Antibody mutants against C. elegans thymidylate kinase

An aspartate on a surface loop marks this site on Caenorhabditis elegans thymidylate kinase (dtmk-1). Beside the loop lie a strand edge and a helix. The binder is an antibody Fv. Structures and outcomes here come from prediction rather than measurement.

Target: MATDQKRGLLIVFEGLDRSGKSTQAKRLVESINKKSTESGDASSSPSAVLQAFPDRSSSIGKLIDQYLRKEIDMDEHALHLLFSADRFSKNQMIRDNIAKGIDVICDRYCYSGVAYSLAKGLPEQWVRSSDVGLPKPDAVLFFDVSPEVAAQRGGFGEERLETATIQQKVAAVMPTLRDDAYWKTVNADGDLDSVEKNVFRIYENLDREKPFESLEKI

Starting Fv: VH: QITLKESGPTLVKPTQTLTLTCTVSGFSLSAEGVNWIRQPPGKALEWLGVIYSGGSTRYNAAFMSRLTITKDNSKNQVVLTMNNMDPVDTATYYCARTGFYGWGDYFDYWGQGTLVTVSS VL: DIQMTQSPSSLSASVGDRVTITCKASQDIYAMVAWYQQKPGKAPKLLIYDASNLETGVPDRFSGSGYGTDFTFTISSLQPEDIATYFCQQHNKYPWTFGQGTKLEIK

Co-folded model of the target and the binder:
Amino acid sequence: MATDQKRGLLIVFEGLDRSGKSTQAKRLVESINKKSTESGDASSSPSAVLQAFPDRSSSIGKLIDQYLRKEIDMDEHALHLLFSADRFSKNQMIRDNIAKGIDVICDRYCYSGVAYSLAKGLPEQWVRSSDVGLPKPDAVLFFDVSPEVAAQRGGFGEERLETATIQQKVAAVMPTLRDDAYWKTVNADGDLDSVEKNVFRIYENLDREKPFESLEKI
Amino acid sequence: QITLKESGPTLVKPTQTLTLTCTVSGFSLSAEGVNWIRQPPGKALEWLGVIYSGGSTRYNAAFMSRLTITKDNSKNQVVLTMNNMDPVDTATYYCARTGFYGWGDYFDYWGQGTLVTVSS
Amino acid sequence: DIQMTQSPSSLSASVGDRVTITCKASQDIYAMVAWYQQKPGKAPKLLIYDASNLETGVPDRFSGSGYGTDFTFTISSLQPEDIATYFCQQHNKYPWTFGQGTKLEIK
Repeated sequence: MATDQKRGLLIVFEGLDRSGKSTQAKRLVESINKKSTESGDASSSPSAVLQAFPDRSSSIGKLIDQYLRKEIDMDEHALHLLFSADRFSKNQMIRDNIAKGIDVICDRYCYSGVAYSLAKGLPEQWVRSSDVGLPKPDAVLFFDVSPEVAAQRGGFGEERLETATIQQKVAAVMPTLRDDAYWKTVNADGDLDSVEKNVFRIYENLDREKPFESLEKI
Repeated sequence: QITLKESGPTLVKPTQTLTLTCTVSGFSLSAEGVNWIRQPPGKALEWLGVIYSGGSTRYNAAFMSRLTITKDNSKNQVVLTMNNMDPVDTATYYCARTGFYGWGDYFDYWGQGTLVTVSS
Repeated sequence: DIQMTQSPSSLSASVGDRVTITCKASQDIYAMVAWYQQKPGKAPKLLIYDASNLETGVPDRFSGSGYGTDFTFTISSLQPEDIATYFCQQHNKYPWTFGQGTKLEIK
């Protein structure tokens, strides 16, 4: 007798630079896969995979990387479309993993793309349209960090989109993209280990009784 | 600053439909979800349902056949409609905002409540 | 539905006393419990979420703890303004459910 197939979850990490989200995405994937191995599951497949956007190793992502490192300039509309194209280039991979019961943890997604382009003053309807058809996340974990805590962390200001001005504008736009049916805010002011514990608790409580047919599109 | 206020009839006859309006201020309905919760006299609170900021709804299965929650973001209003009222539905009805951090719905701001009496 | 069983149902204590209220969930809810204060004729006020996180503006004499099924709410030094009914609420799984409440009075 066939049982309901439990699909993997699409979980998106969003947040401003220096929010700790990328570190936490990596730690979550590692924790999921470690617990799977410890449970004695004989499967050779991972239980979770990490997908960063932009994917700087791909052909599209290498072009985006050159822009971010200030090596090239490009029109802001062209850049927006390249970020969107980068996400669509992984669309089938994401769907295939979900169908196999593998969780996909995305470090940034279309919400970053929309927020940065709106912050630059591009028209809202045009900006939102390019990502229509991507799989809708089961959850978005938005990392909320205070300016005081963010200022104590390193690695800021080396890339094109890492200025205080852009980050302020993105911070003003991000709340307009929120849907608290599936956006969960993470208090990212704690140390990395305490935030990691809270992230894992949220992950453990996500609803897994979703059949594959319930995966929606943006 | 953040406020929610329930308004609507205080007396409803059995079998009639109850319509309550929650008017919010100090936050946007496009950003935060709003819940309806009731408290029968001398009894525990009962969660009825929620409308989230994107417009999707969830209802308590015990009430979902009679219950509809809608909203108008531009008017800052959330509307509860409950059909086929019965005297056991006599309660104080609250609207409350979904909490900001973490998982699940806890309720960080509540309206003052409105007592609805169902009797002939 | 997850049942929340709260004890005691009523409690009388003196100003300055340590007050403890417990809440037991019918199944594992991890740390997903909130605590509310409700004064007569008023709406509930959120004190604690996620078992131990104090809501902004709530005095630090209030605290919570627990994981799994057993949860504790504590007032470290009772004040006259703490006269109220206190409720737990689980926020782990739909439908969200509440304890029956503990009525707290001052001797």

Numbering is sequential along each chain. Binder residues are labelled VH or VL, and all others belong to the target. At the start, VH Gly33, VH Tyr52 and VH Ser53 surround the loop aspartate, Asp180. The third VH loop follows the strand at Thr185, and VL meets the helix at Asn205. Each mutant is made from the incumbent, the best design so far, and compared with it.

Computed against the starting design, glutamine in place of VH Phe100 is strongly negative for binding. The phenylalanine ring rests against Arg178 and Thr185, while its backbone hydrogen-bonds to Thr185. The mutant has no reliable docked structure. A flexible, neutral amide is probably a poor substitute for a ring lying against arginine. Phenylalanine stays.

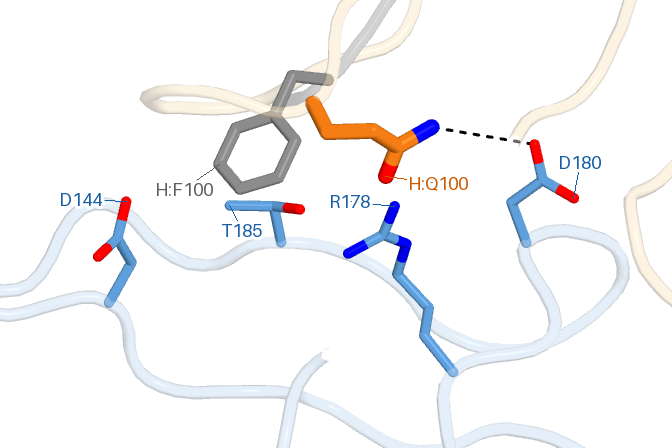
Glutamine (orange) in place of VH Phe100 (gray), with target Asp144, Arg178, Asp180 and Thr185 in blue. Throughout, dashed lines are the polar contacts of just the one model drawn; the discussion ignores those that don't recur across predictions.

Carrying glutamine in place of VH Gly102, the binder is predicted to interact far more weakly than the incumbent. The glycine backbone hydrogen-bonds to the backbone of Thr185, bringing the two main chains close. A side chain as long as glutamine's may be hard to fit there, although the mutant's placement is too uncertain to show it.

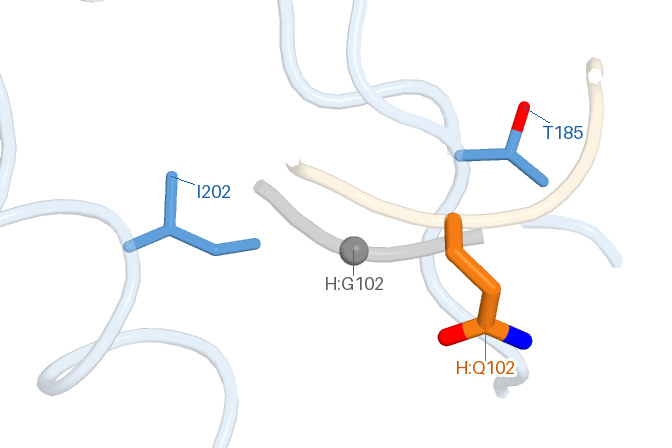
Glutamine in place of VH Gly102, with target Thr185 and Ile202.

Putting lysine in place of VL Met32 is expected to make binding much weaker. Methionine lies against Asn205, and with lysine the Fv finds no convincing position. The same helix carries Arg201, so repulsion between positive charges is a plausible cause.

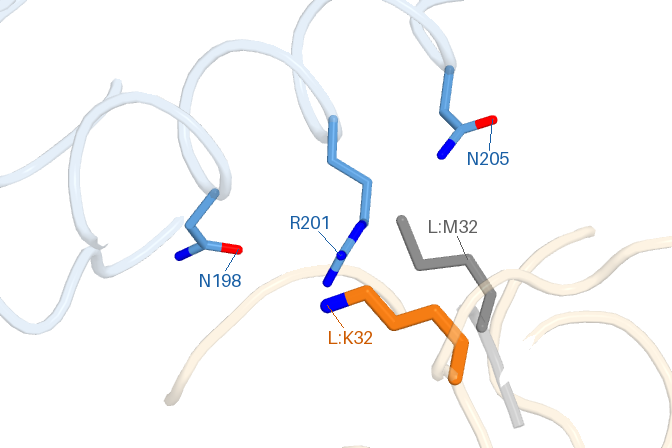
Lysine in place of VL Met32, with target Asn198, Arg201 and Asn205.

Evaluated together, alanine in place of VH Gly33 and phenylalanine in place of VH Tyr52 badly hurt predicted binding. In the incumbent, the glycine backbone hydrogen-bonds to Asp180, and the tyrosine covers Asp180 and Ala181. No dependable complex emerges for the mutant. The added methyl may crowd the aspartate, or the missing hydroxyl may matter, but the pair cannot separate these effects.

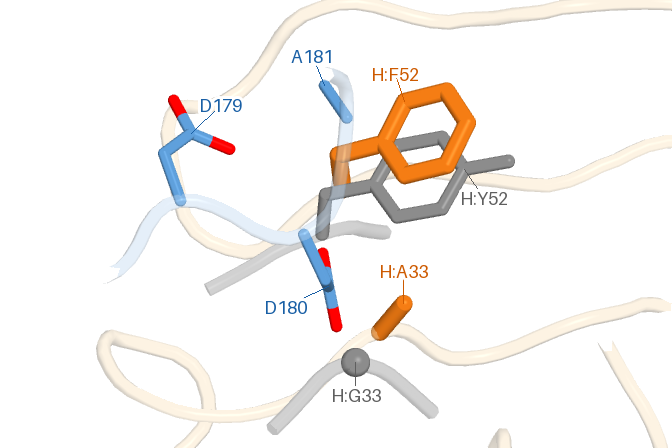
Alanine in place of VH Gly33 and phenylalanine in place of VH Tyr52, with target Asp179, Asp180 and Ala181.

The computed effect of valine in place of VH Gly54 is strongly negative for binding. Glycine offers a backbone hydrogen bond to Asp179, and the mutant's contacts cannot be trusted. Glycine allows backbone angles that branched valine resists, so the mutation may distort this part of the binder loop.

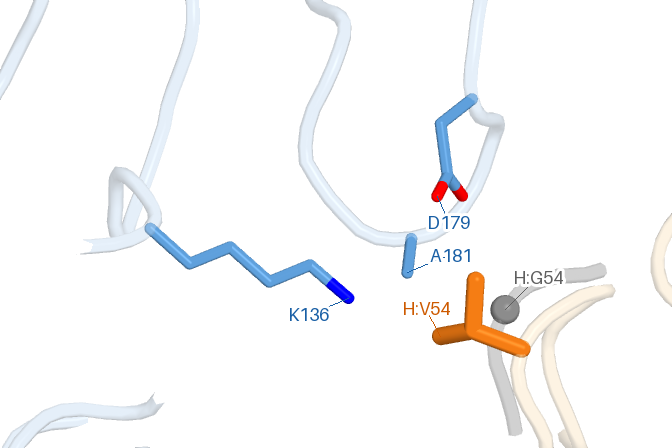
Valine in place of VH Gly54, with the old binder overlaid on the new pose and target Lys136, Asp179 and Ala181 drawn.

With tyrosine in place of VL Met32, the modelled interaction is stronger than the incumbent's. Where methionine leaned on Asn205, tyrosine only grazes Arg201, Ile202 and Asn205, but VL Asn92 gains a hydrogen bond to Asn205. The benefit may therefore be indirect, with the ring helping VL settle against the helix. This mutant replaces the starting design as the incumbent.

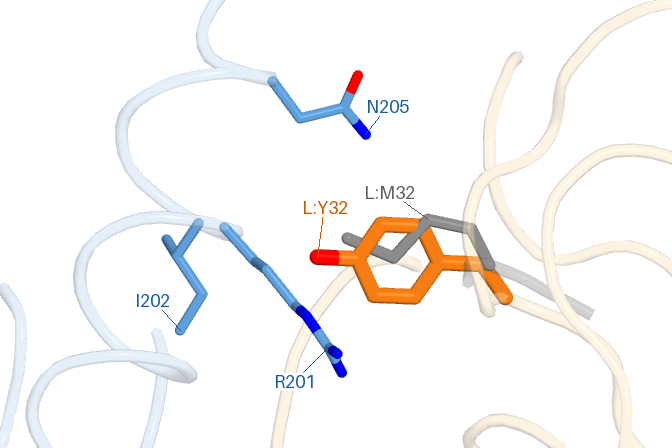
Tyrosine in place of VL Met32, with target Arg201, Ile202 and Asn205.

Introducing tyrosine in place of VH Ser53 and serine in place of VH Thr98 is predicted to make binding far weaker. VH Ser53 hydrogen-bonds to the backbone of Arg178 and Asp180 and to the Asp180 side chain, whereas the threonine only brushes Asp180. The mutant cannot be placed with confidence. A bulky ring disrupting the serine's network is the likelier cause, though neither mutation is tested alone.

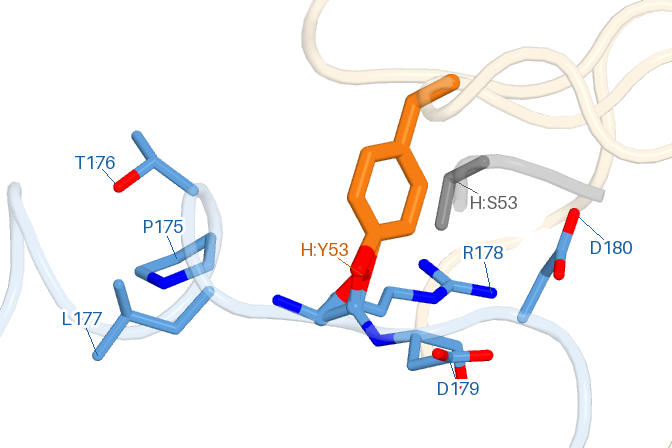
Tyrosine in place of VH Ser53, with the target stretch from Pro175 to Asp180.

Assessed as a pair, lysine in place of VH Thr98 and tyrosine in place of VH Phe100 help predicted binding. Lysine makes fuller contact with Asp180 than threonine does and brings a complementary charge, although it also approaches the positive Arg178. Tyrosine preserves the ring's contacts with Arg178 and Thr185 and the backbone hydrogen bond to Thr185. Either mutation could supply the gain, and both pass into the incumbent.

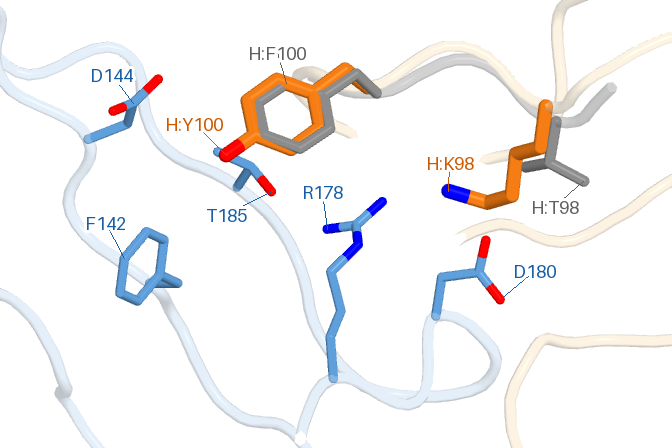
Lysine in place of VH Thr98 and tyrosine in place of VH Phe100, with target Asp144, Arg178, Asp180 and Thr185.

Computed against the incumbent, glycine in place of VH Ala31, isoleucine in place of VH Lys98 and aspartate in place of VL Tyr32 are together probably negative for binding. Glycine keeps the backbone hydrogen bond to Arg178. The new aspartate forms a salt bridge with Arg201 and a hydrogen bond to Asn205, and VL Asp50 also pairs with Arg201. However, isoleucine scarcely reaches Asp180, and VH Trp103 loses Ile202. VH Glu32 gives up its salt bridge to Arg178, along with its unfavorable closeness to Asp180. The losses may outweigh the new charge pairs, and the incumbent stands.

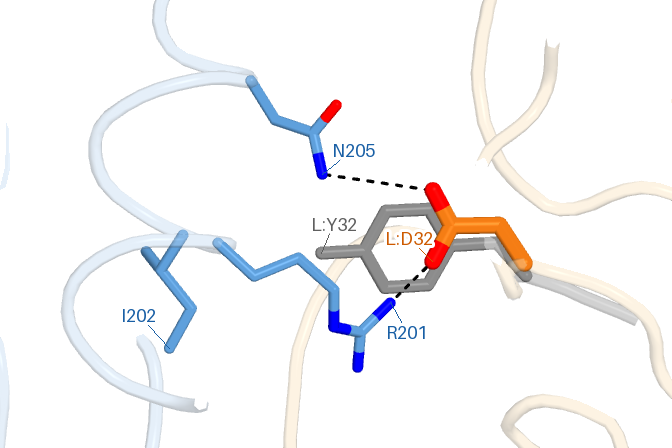
Aspartate in place of VL Tyr32, with target Arg201, Ile202 and Asn205.

Carrying isoleucine in place of VH Tyr52 and glutamine in place of VH Trp103, the binder has a far weaker predicted interaction. The tyrosine covers Asp180 and Ala181, while the tryptophan lies among Lys184, Ile202, Asn205 and Leu206. Without these rings, no credible binding arrangement appears. Glutamine seems ill suited to that largely nonpolar patch, but its share of the loss is unknown.

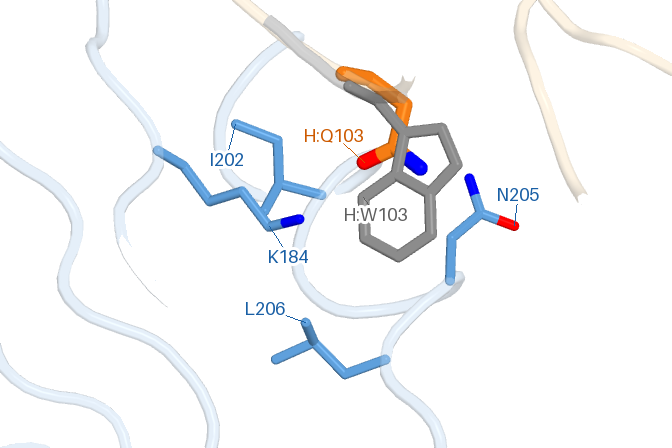
Glutamine in place of VH Trp103, with target Lys184, Ile202, Asn205 and Leu206.

Adding serine in place of VH Ala31, tyrosine in place of VH Glu32 and aspartate in place of VL Ala31 is expected to make binding slightly tighter. Serine retains the backbone hydrogen bond to Arg178 and also bonds to the Pro175 backbone. Tyrosine only skims Arg178 and Asp180, sacrificing glutamate's salt bridge but removing a negative charge near Asp180. Aspartate turns a glancing contact with Arg201 into a salt bridge, and VH Lys98 no longer sits close to Arg178. The small gain belongs to the set, and all three are carried forward.

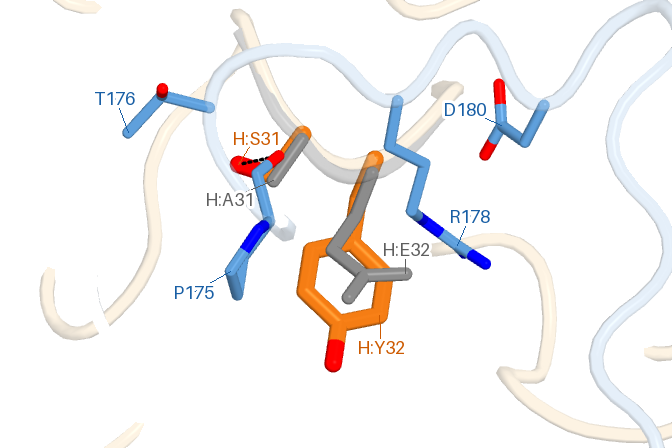
Serine in place of VH Ala31 and tyrosine in place of VH Glu32, with target Pro175, Thr176, Arg178 and Asp180.

Evaluated alone, asparagine in place of VH Ser53 hurts predicted binding. It still bonds to the backbone of Arg178 and Asp180 and presses against Asp179 and Asp180, but it lacks serine's other hydrogen bonds to Asp180. The bonds from VH Ser31 to Pro175, VH Gly54 to Asp179 and VH Tyr100 to Thr185 also disappear. New packing at Asp144, Arg201 and Glu204 apparently fails to compensate. The larger side chain probably shifts the Fv, and serine stays.

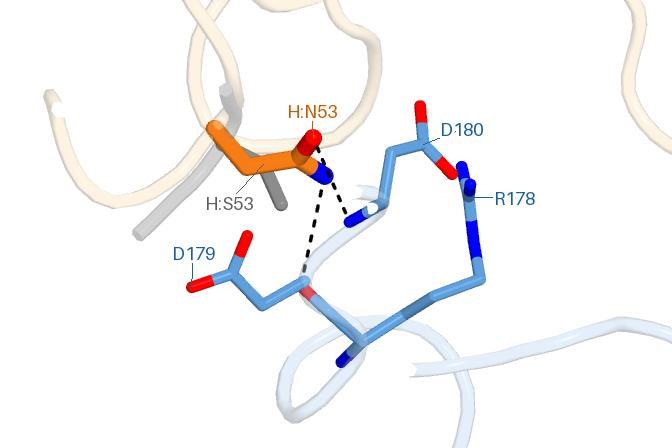
Asparagine in place of VH Ser53, with target Arg178, Asp179 and Asp180.

The computed outcome for asparagine in place of VH Gly102 is about flat for binding. The main-chain bond to Thr185 survives, and the amide adds a hydrogen bond to Asn198. In exchange, VH Ser31 loses Pro175, VH Tyr101 loses Val186, and VL Tyr32 loses its packing against Arg201. The position can evidently hold a side chain, although the longer glutamine fares badly in the starting background. With no net gain, glycine remains.

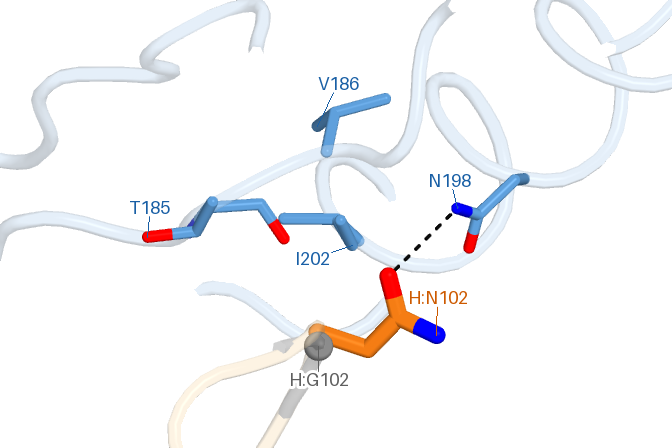
Asparagine in place of VH Gly102, with target Thr185, Val186, Asn198 and Ile202.

With glutamate in place of VH Tyr100, the modelled interaction is slightly weaker than the incumbent's. Glutamate still lies against Arg178 and Thr185 and adds a salt bridge to Arg178, but it lacks tyrosine's contact with Asp144 and backbone bond to Thr185. Elsewhere, packing is gained at Arg178 and Asp144 and lost at Val186 and Arg201. The charge pair may explain why glutamate costs much less than glutamine here, though the backgrounds differ. Tyrosine is retained.

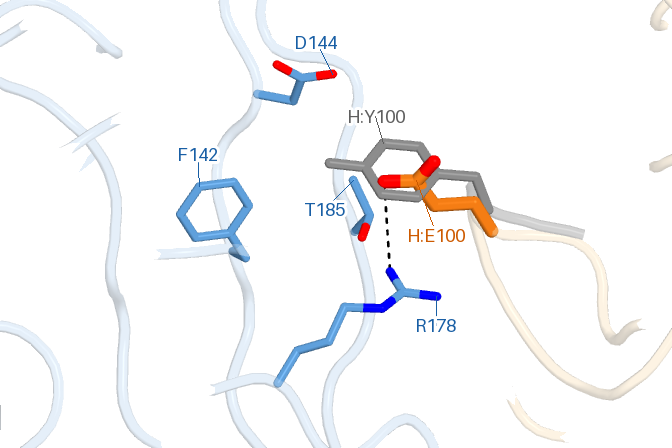
Glutamate in place of VH Tyr100, with target Phe142, Asp144, Arg178 and Thr185.

The best design overall differs from the start by VH Ser31, VH Tyr32, VH Lys98, VH Tyr100, VL Asp31 and VL Tyr32. It is predicted to bind far better than the start, and its interface is confidently modelled.

Final Fv: VH: QITLKESGPTLVKPTQTLTLTCTVSGFSLSSYGVNWIRQPPGKALEWLGVIYSGGSTRYNAAFMSRLTITKDNSKNQVVLTMNNMDPVDTATYYCARKGYYGWGDYFDYWGQGTLVTVSS VL: DIQMTQSPSSLSASVGDRVTITCKASQDIYDYVAWYQQKPGKAPKLLIYDASNLETGVPDRFSGSGYGTDFTFTISSLQPEDIATYFCQQHNKYPWTFGQGTKLEIK

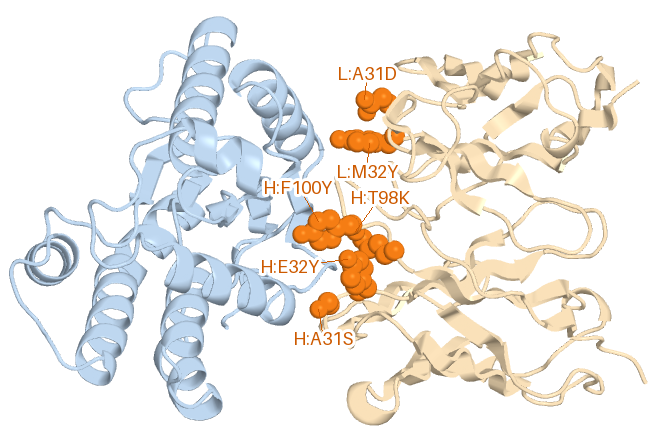
The whole final complex, with the target pale blue, the binder pale orange and side chains that differ from the start as orange spheres.

At the Arg178 to Asp180 loop, the predictions favor small residues that hydrogen-bond at close range, namely VH Gly33, VH Ser53 and VH Gly54, with the ring of VH Tyr52 alongside. Along the strand, they favor an aromatic at VH 100, with VH Tyr101 bonding to Asp144, and glycine or asparagine at VH 102 pairing with the Thr185 backbone. At the helix, they favor VH Trp103 on Ile202 and Leu206, and tyrosine at VL 32. VH Ser31, VH Tyr32, VH Lys98 beside Asp180 and VL Asp31 opposite Arg201 are supported only in combination.

The predictions argue against extra bulk at VH 53 or VH 54, glutamine at VH 100 or VH 102, lysine at VL 32, and salt bridges gained at the expense of existing packing and backbone hydrogen bonds.